Q: The target is a phosphopantetheine binding protein from the Terrabacteria group, possibly a single domain of it: MRDQTVVDVVFEEWRSALGAEHPAEDDDFFAAGGDSQLALQMVSRIERRLDIRFPLEVLFIEGTLGSVLNACEERVSA

The starting binder is a nanobody: QVQLVESGGGLVQAGGSLRLSCAASGSIGRILFMGWYRQAPGKQRELVAAILFDGSIIYADSVKGRFTLSRDNAKNTVYLQMNSLKPEDTAVYYCNVIALHRYWGQGTQVTVSS

A model of the two together, with the target as the first chain:
């Protein structure tokens, strides 16, 4: 079961970065039209809103909305 | 007109070595991530090794101690030295670079016979 605060923040910022109306967890940031400038901006906003340090390599290595959610949940719990 | 040129694949006996290279050409800009993924038949693509923008290097657990990633900044080229190769290393190896966009190479086959 996902943390609802993490879900709300990450979905909002992902939606804002990509213009996606109904993002799914298996959506890939770069395949959905993202670029590195959008990625860094999105990550910066997520870090501020959740008060975490996001592991940027997750976005480069895995790149999916689900992977971003998982990483954020781990960092909020730490 | 960014192109990734991969080379160095081939057929080798178990215990042998290969060196892959990937050169990025064109106006690619600042590179944030550069490295290698691999995909074996019927399996999902997996990270092998990559260099991040801060100079840190990540290796998959299955290749640590056997593979070494290095970079020639003057040529925008990364090298993957693969030693002590095993049949389970058999796959198509793909160069991957993230600058403004994510770029993929065409892939190079590595086949390790027992």
């Amino acid at each position: 079961m996902r943390d609802q605060t993490v879900v709300d923040v990450v979905f909002e910022e992902w939606r804002s970065a990509l213009g996606a109306e109904h993002p799914a967890e298996d959506d890939d940031f770069f395949a959905a039209g993202g670029d590195s400038q959008l990625a860094l901006q999105m990550v910066s906003r997520i870090e501020r809103r959740l008060d975490i340090r996001f592991p940027l390599e997750v976005l480069f290595i895995e790149g999916t909305l689900g992977s971003v959610l998982n990483a954020c949940e781990e960092r909020v719990s730490a | 007109q960014v192109q990734l040129v991969e080379s160095g694949g081939g057929l080798v006996q178990a215990g042998g070595s290969l060196r892959l290279s990937c050169a990025a050409s064109g106006s690619i800009g600042r590179i944030l991530f550069m490295g290698w993924y691999r995909q074996a038949p019927g399996k999902q693509r997996e990270l092998v090794a990559a260099i991040l923008f801060d100079g840190s290097i990540i290796y998959a657990d299955s290749v640590k101690g056997r593979f070494t990633l290095s970079r020639d900044n003057a040529k925008n080229t990364v090298y993957l030295q693969m030693n002590s190769l095993k049949p389970e290393d058999t796959a198509v190896y793909y160069c991957n670079v993230i600058a403004l966009h994510r770029y993929w190479g065409q892939g190079t086959q590595v086949t390790v016979s027992s």

Where do they meet?

A: On a mostly helical patch, where the target's hydrophobic F30, L56, F60 and I61 lie alongside its polar D35, S36, Q37 and E57. All three binder CDR loops take part. From the binder's framework, L47 touches target I61, and Y37 hydrogen-bonds to the backbone of target F60 and I61. Numbering is sequential along each chain, not by an antibody scheme. Every structure and outcome here is a computational prediction, and none comes from an experiment.

Q: The first step makes the binder substitutions L32G and L52K. Does the variant gain or lose affinity?

A: It loses a great deal of predicted affinity. In the binder, L32 of CDR1 rests on target F60, and L52 of CDR2 on target E57. The variant has no reliable placement. Lysine might seem suited to a glutamate, but any attraction apparently cannot make up for removing both leucines. The parent sequence, meaning the best design so far, remains the starting one.

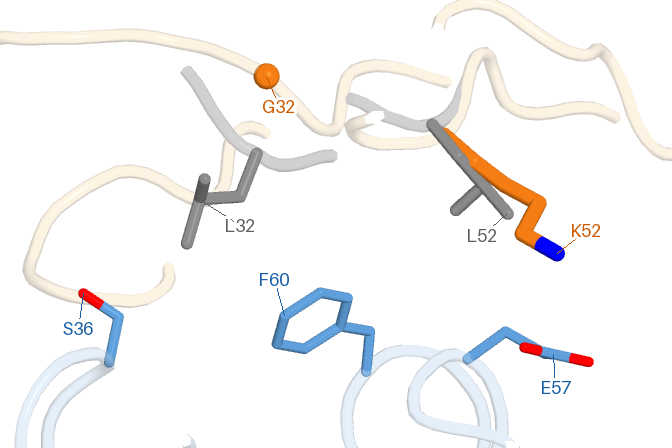
L32G and L52K overlaid on the parent pose near target S36, E57 and F60, with old side chains gray, new ones orange and target residues blue. Each close-up shows one of several predicted models, with close polar atoms joined by dashes; the text follows the consensus of the predictions, so the two can differ.

Q: Do F53S and A99L give better affinity than the parent sequence has?

A: No, poorer predicted affinity. Binder F53 in CDR2 covers target L56 and F60, whereas serine makes no lasting contact. In CDR3, leucine keeps alanine's backbone hydrogen bond to target S36, so the missing ring is the likelier cause. Neither substitution is kept.

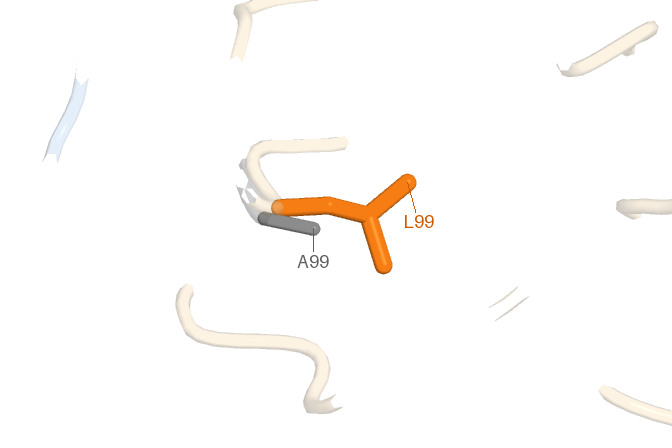
A99L, with no target residue near enough to be drawn.

Q: Do F33L and I98H help or hurt?

A: They hurt predicted binding badly and are dropped. Binder F33 in CDR1 lies against target F60 and I61, and binder I98 in CDR3 against target F30 and F60. No dependable complex emerges, perhaps because polar histidine fits poorly against those rings.

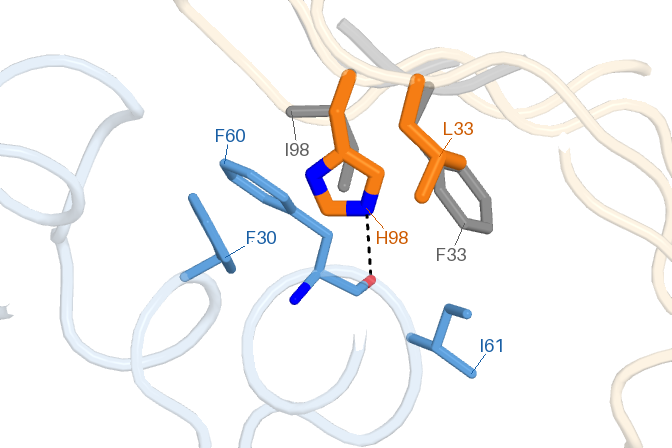
F33L and I98H beside target F30, F60 and I61.

Q: Do L32R and L52D weaken or strengthen the association?

A: They weaken it greatly in the prediction, so the parent sequence stands. The leucines' contacts with target F60 and E57 give way to an uncertain placement. Both substitutions put charge where there was hydrocarbon, and aspartate may be repelled by target E57.

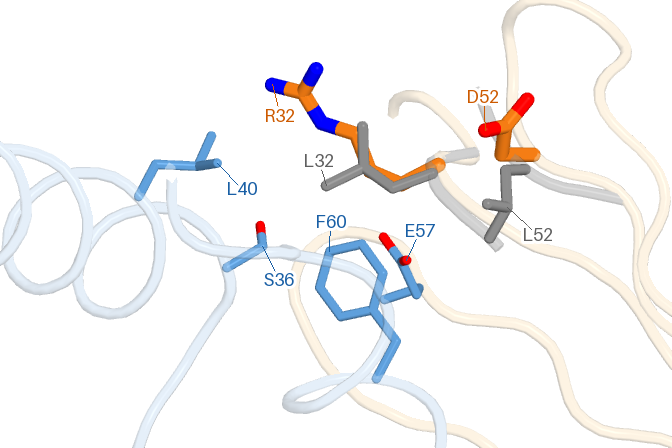
L32R and L52D superimposed on the parent pose, with target S36, L40, E57 and F60.

Q: Is binding preserved, improved or reduced following I58P and R102G?

A: Predicted binding is sharply reduced, and both are discarded. Binder I58 in CDR2 touches target E57, while binder R102 in CDR3 leans on target F30 and hydrogen-bonds to the backbone of target F60. The variant finds no clear position. Proline could distort the backbone, and glycine has no side chain to replace arginine's.

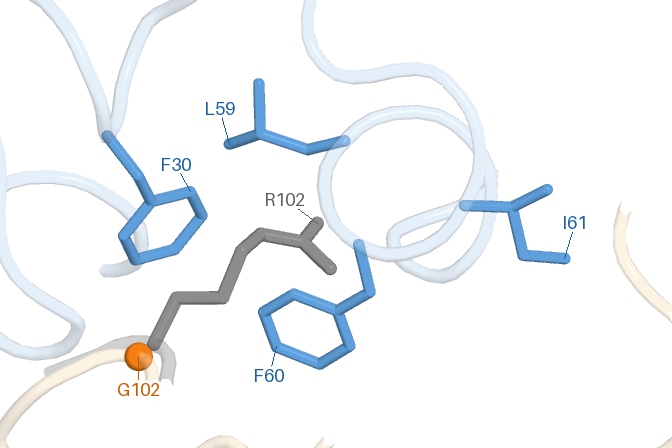
R102G laid over the parent pose near target F30, L59, F60 and I61.

Q: Is the variant with F33Y and L52Y going to bind worse?

A: Yes, far worse by prediction, and it is set aside. The parent's packing on target F60, I61 and E57 has no trustworthy counterpart here. An added hydroxyl at binder position 33 and a bulky ring at 52 may be hard to accommodate.

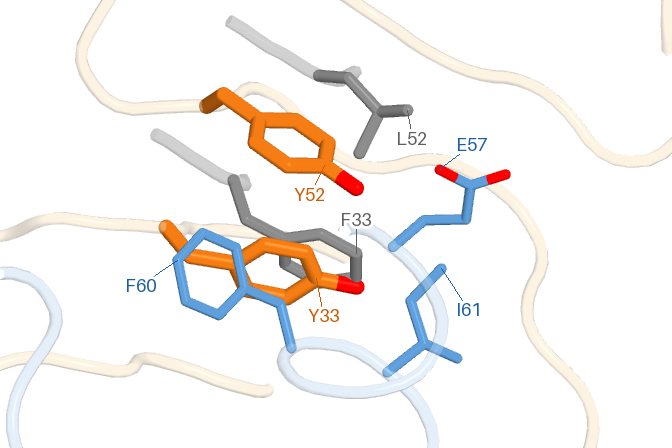
F33Y and L52Y with target E57, F60 and I61.

Q: Tell me whether L52V with R102Q gains or loses affinity.

A: It loses heavily in predicted affinity, with no settled binding mode, and is not kept. Both side chains shorten, so valine may fall short of target E57, and glutamine may be unable to span target F30 and the F60 backbone as arginine does.

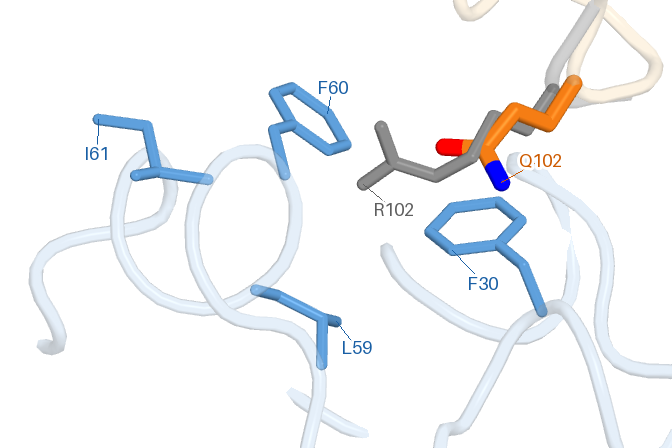
R102Q on the parent pose, alongside target F30, L59, F60 and I61.

Q: Do F33S and R102L improve on the parent sequence's affinity?

A: No, computed affinity is much poorer, and the parent sequence stays. The variant cannot be placed with confidence. Serine offers little surface to target F60 and I61, and leucine's side chain cannot donate a hydrogen bond, so both may loosen the hold around target F60.

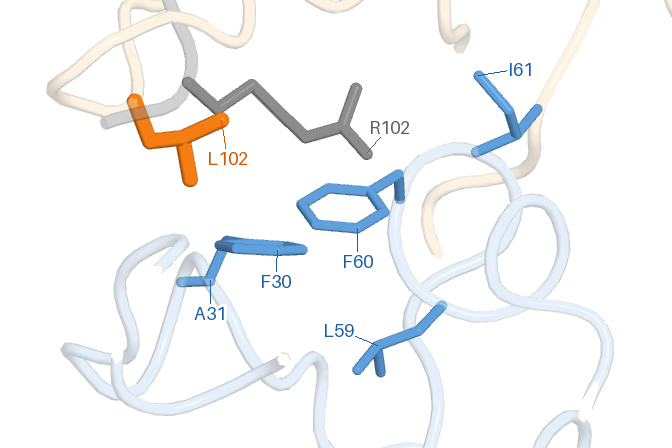
R102L near target F30, A31, L59, F60 and I61.

Q: Does pairing F33L with H101K help or hurt?

A: It hurts predicted binding and is dropped. Leucine keeps target F60 but loses I61, and binder Y37 loses its hydrogen bond to target F60. In CDR3, lysine settles against target D35, which histidine only grazes, but that apparently does not compensate. Since F33L still allows a defined complex here, I98H probably contributes to the larger loss in the earlier step.

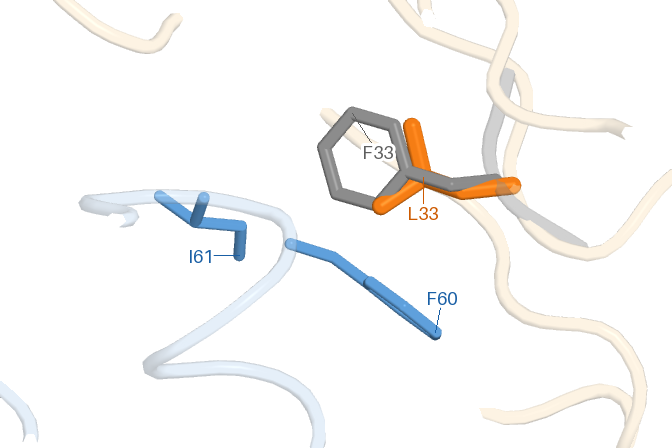
F33L next to target F60 and I61.

Q: Do I98F and L100Q weaken or strengthen the association?

A: They weaken the modelled association severely, and neither carries forward. Binder I98 fits against target F30 and F60. Binder L100 in CDR3 touches target D35 and Q37 and pairs backbone to backbone with S36. The variant's placement is unresolved, possibly because phenylalanine crowds the target's rings.

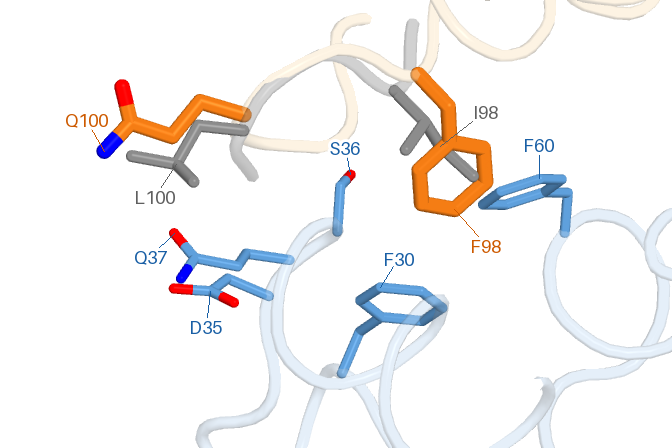
I98F and L100Q among target F30, D35, S36, Q37 and F60.

Q: After L52K and R102F, is binding preserved, improved or reduced?

A: Greatly reduced, the prediction says, so the parent sequence is unchanged. Phenylalanine could in principle stack on target F30, but it cannot supply arginine's hydrogen bond. Lysine, replacing the leucine beside target E57, again appears in a variant with no credible complex.

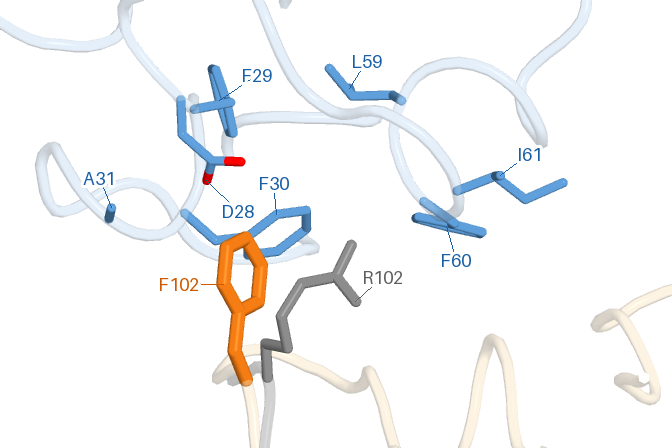
R102F overlaid on the parent pose, with target residues including F30, L59, F60 and I61.

Q: Will I58Y with R102M bind worse?

A: Yes, it is expected to bind much worse and is rejected. No reliable contacts can be read from it. Methionine keeps much of arginine's length for target F30 but lacks a donor for the F60 backbone, while tyrosine adds bulk beside target E57.

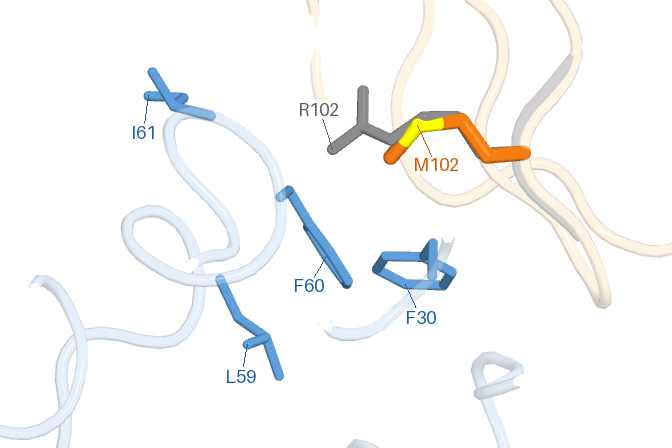
R102M superimposed on the parent pose by target F30, L59, F60 and I61.

Q: Does the binder gain or lose affinity with A99D and R102E?

A: It suffers a large predicted loss, and both are dropped. The parent hydrogen-bonds to target S36 and F60 from these positions, while the variant has no definite orientation. New carboxylates plausibly suit a site bearing target D35 and E57 poorly.

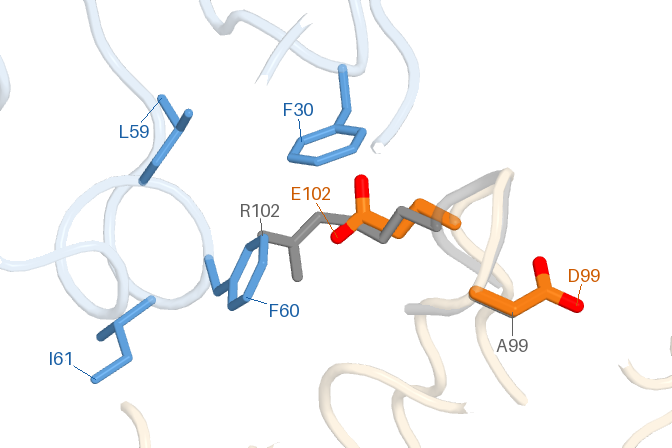
A99D and R102E laid onto the parent pose, with target F30, L59, F60 and I61.

Q: Do I58H and H101R give better affinity than the parent sequence?

A: No, poorer predicted affinity, so neither stays. Histidine keeps isoleucine's contact with target E57 and adds I61. However, arginine finds no stable partner where binder H101 brushes target D35, and binder L100 loses its packing on target D35 and Q37. The CDR3 losses may outweigh the added contact.

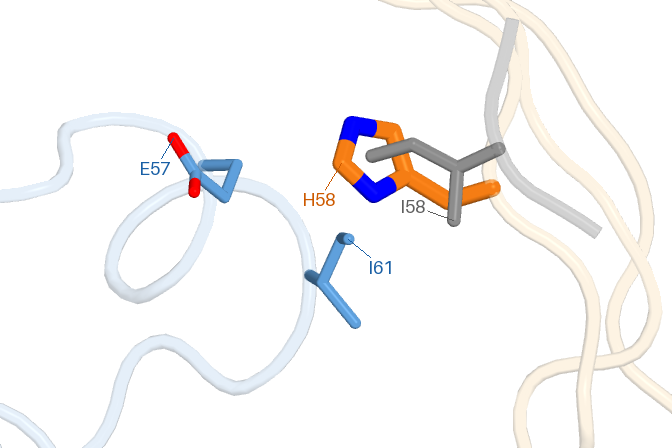
I58H beside target E57 and I61.

Q: Do F53G and A99Y help or hurt?

A: They hurt greatly in the prediction, leaving no convincing complex, and are discarded. Glycine removes the ring that covers target L56 and F60, as serine does in the earlier step. Extra loop flexibility or tyrosine's bulk near target S36 could explain the steeper fall.

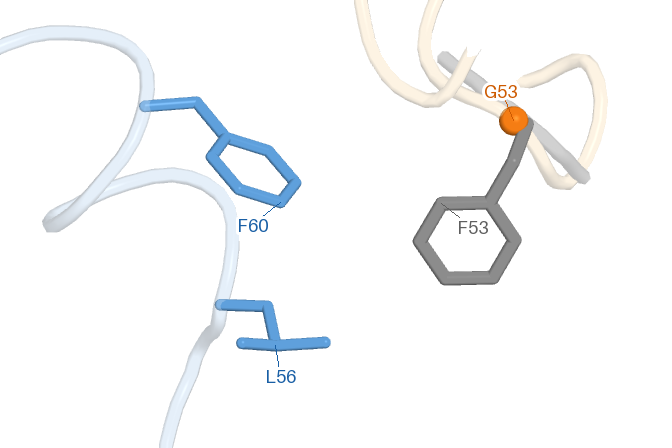
F53G with target L56 and F60.

Q: Do F33M and R102K weaken or strengthen the association?

A: They strengthen the predicted association, and this variant becomes the parent sequence. Methionine retains the packing on target F60 and I61. Lysine retains both the target F30 contact and the hydrogen bond to the F60 backbone, consistent with a need for a long, positive donor. Elsewhere, binder Y37 loses its bond to target F60 and binder I98 loses target F30, so the contacts alone do not explain the gain.

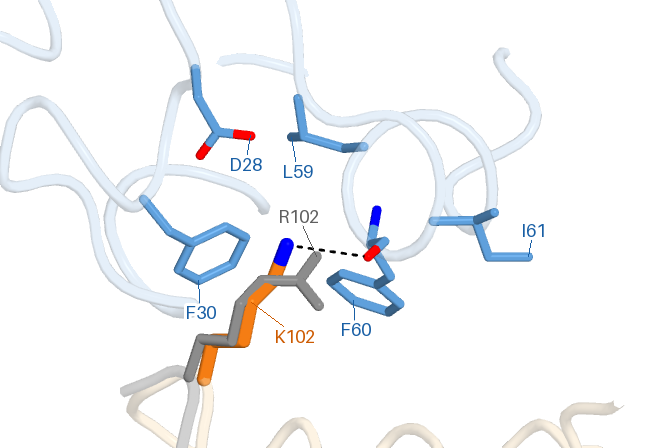
R102K near target D28, F30, L59, F60 and I61.

Q: Is binding preserved, improved or reduced following L52M and I98V?

A: Predicted binding is improved, and both join the parent sequence. Where leucine touches only target E57, methionine reaches L56 and F60 too. Valine keeps isoleucine's contact with target F60, and binder K102 now rests on that residue as well. Fuller coverage of the hydrophobic patch is a plausible reason, though neither substitution is tested alone.

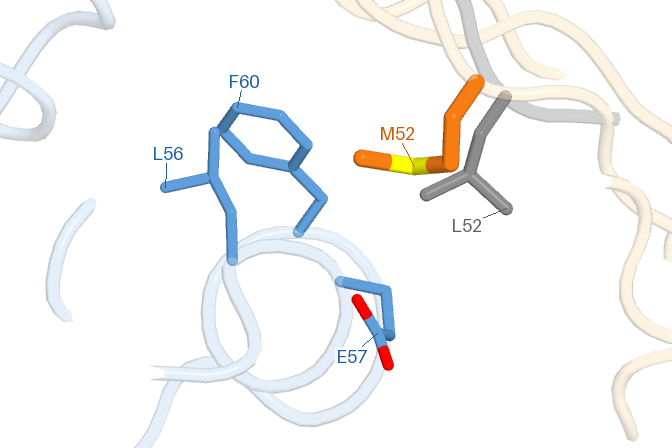
L52M alongside target L56, E57 and F60.

Q: Is the variant with M33W and L100V going to bind worse?

A: Yes, far worse as computed, so the parent sequence holds. No firm placement emerges. Tryptophan may be too large for methionine's space against target F60 and I61, and beta-branched valine may disturb leucine's packing on target D35 or its backbone bond to S36.

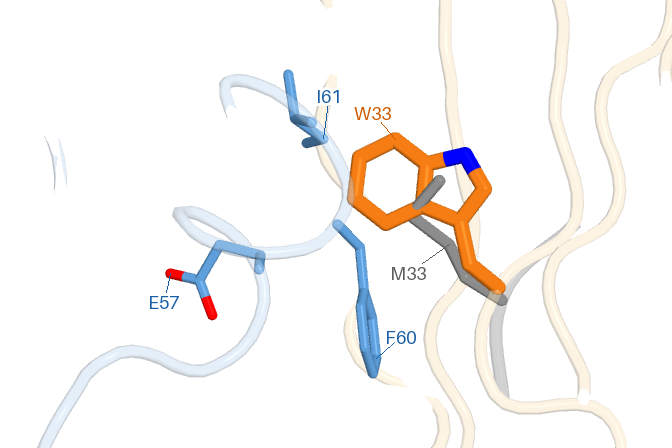
M33W overlaid on the parent pose near target E57, F60 and I61.

Q: Tell me whether L32Y with D54T gains or loses affinity.

A: It gains predicted affinity, and both are kept. Leucine touches only target F60, while tyrosine also reaches target S36 and L40. Binder position 54 in CDR2 has no persistent contact before or after. That points toward the larger ring, though removing a negative charge could also help at this acidic site.

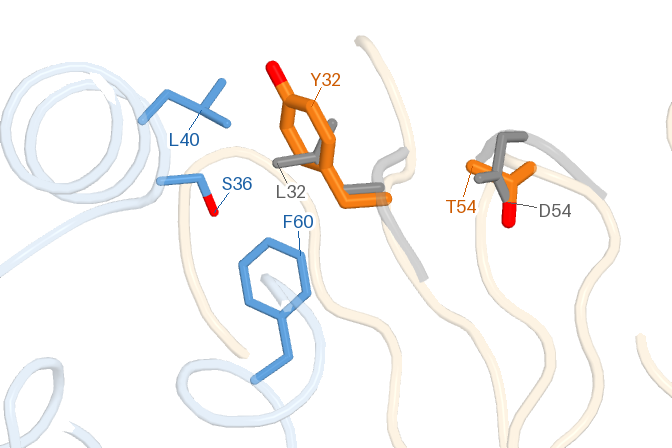
L32Y and D54T with target S36, L40 and F60.

Q: Which design comes out best overall?

A: The one carrying L32Y, F33M, L52M, D54T, I98V and R102K. Its interface is modelled confidently, and it is predicted to bind far better than the start: QVQLVESGGGLVQAGGSLRLSCAASGSIGRIYMMGWYRQAPGKQRELVAAIMFTGSIIYADSVKGRFTLSRDNAKNTVYLQMNSLKPEDTAVYYCNVVALHKYWGQGTQVTVSS

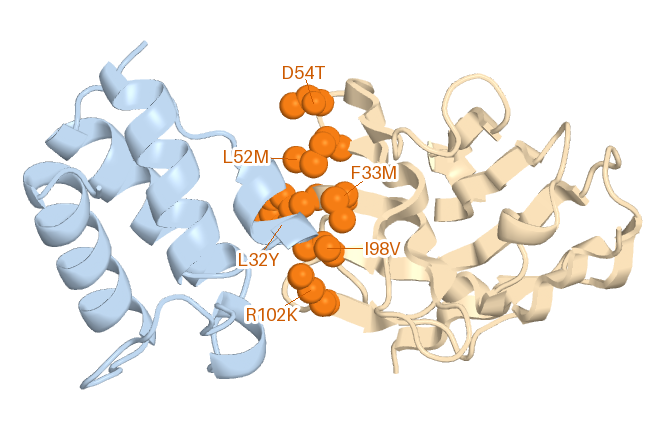
The final complex, with the target pale blue, the binder pale orange and side chains that differ from the start as orange spheres.

Q: What does this target want from a binder?

A: The predictions favor surrounding target F60 with nonpolar surface, supplied by binder Y32, M33, M52, V98 and the stem of K102. They favor an aromatic ring at binder position 32, flexible hydrophobic chains at 33 and 52, and a compact aliphatic one at 98. Position 102 does best with lysine or arginine, which can lie on target F30 while hydrogen-bonding to the F60 backbone.

Around that core, binder F53 covers target L56, binder L47 meets target I61, and binder I58 meets target E57. The backbone of binder A99 and L100 holds target S36.

Because substitutions come in pairs, individual blame is uncertain. Still, the predictions disfavor charge at binder positions 32 and 52, stripping the ring from 53, large rings at 98, serine, tyrosine or tryptophan at 33, and any loss of the positive donor at 102.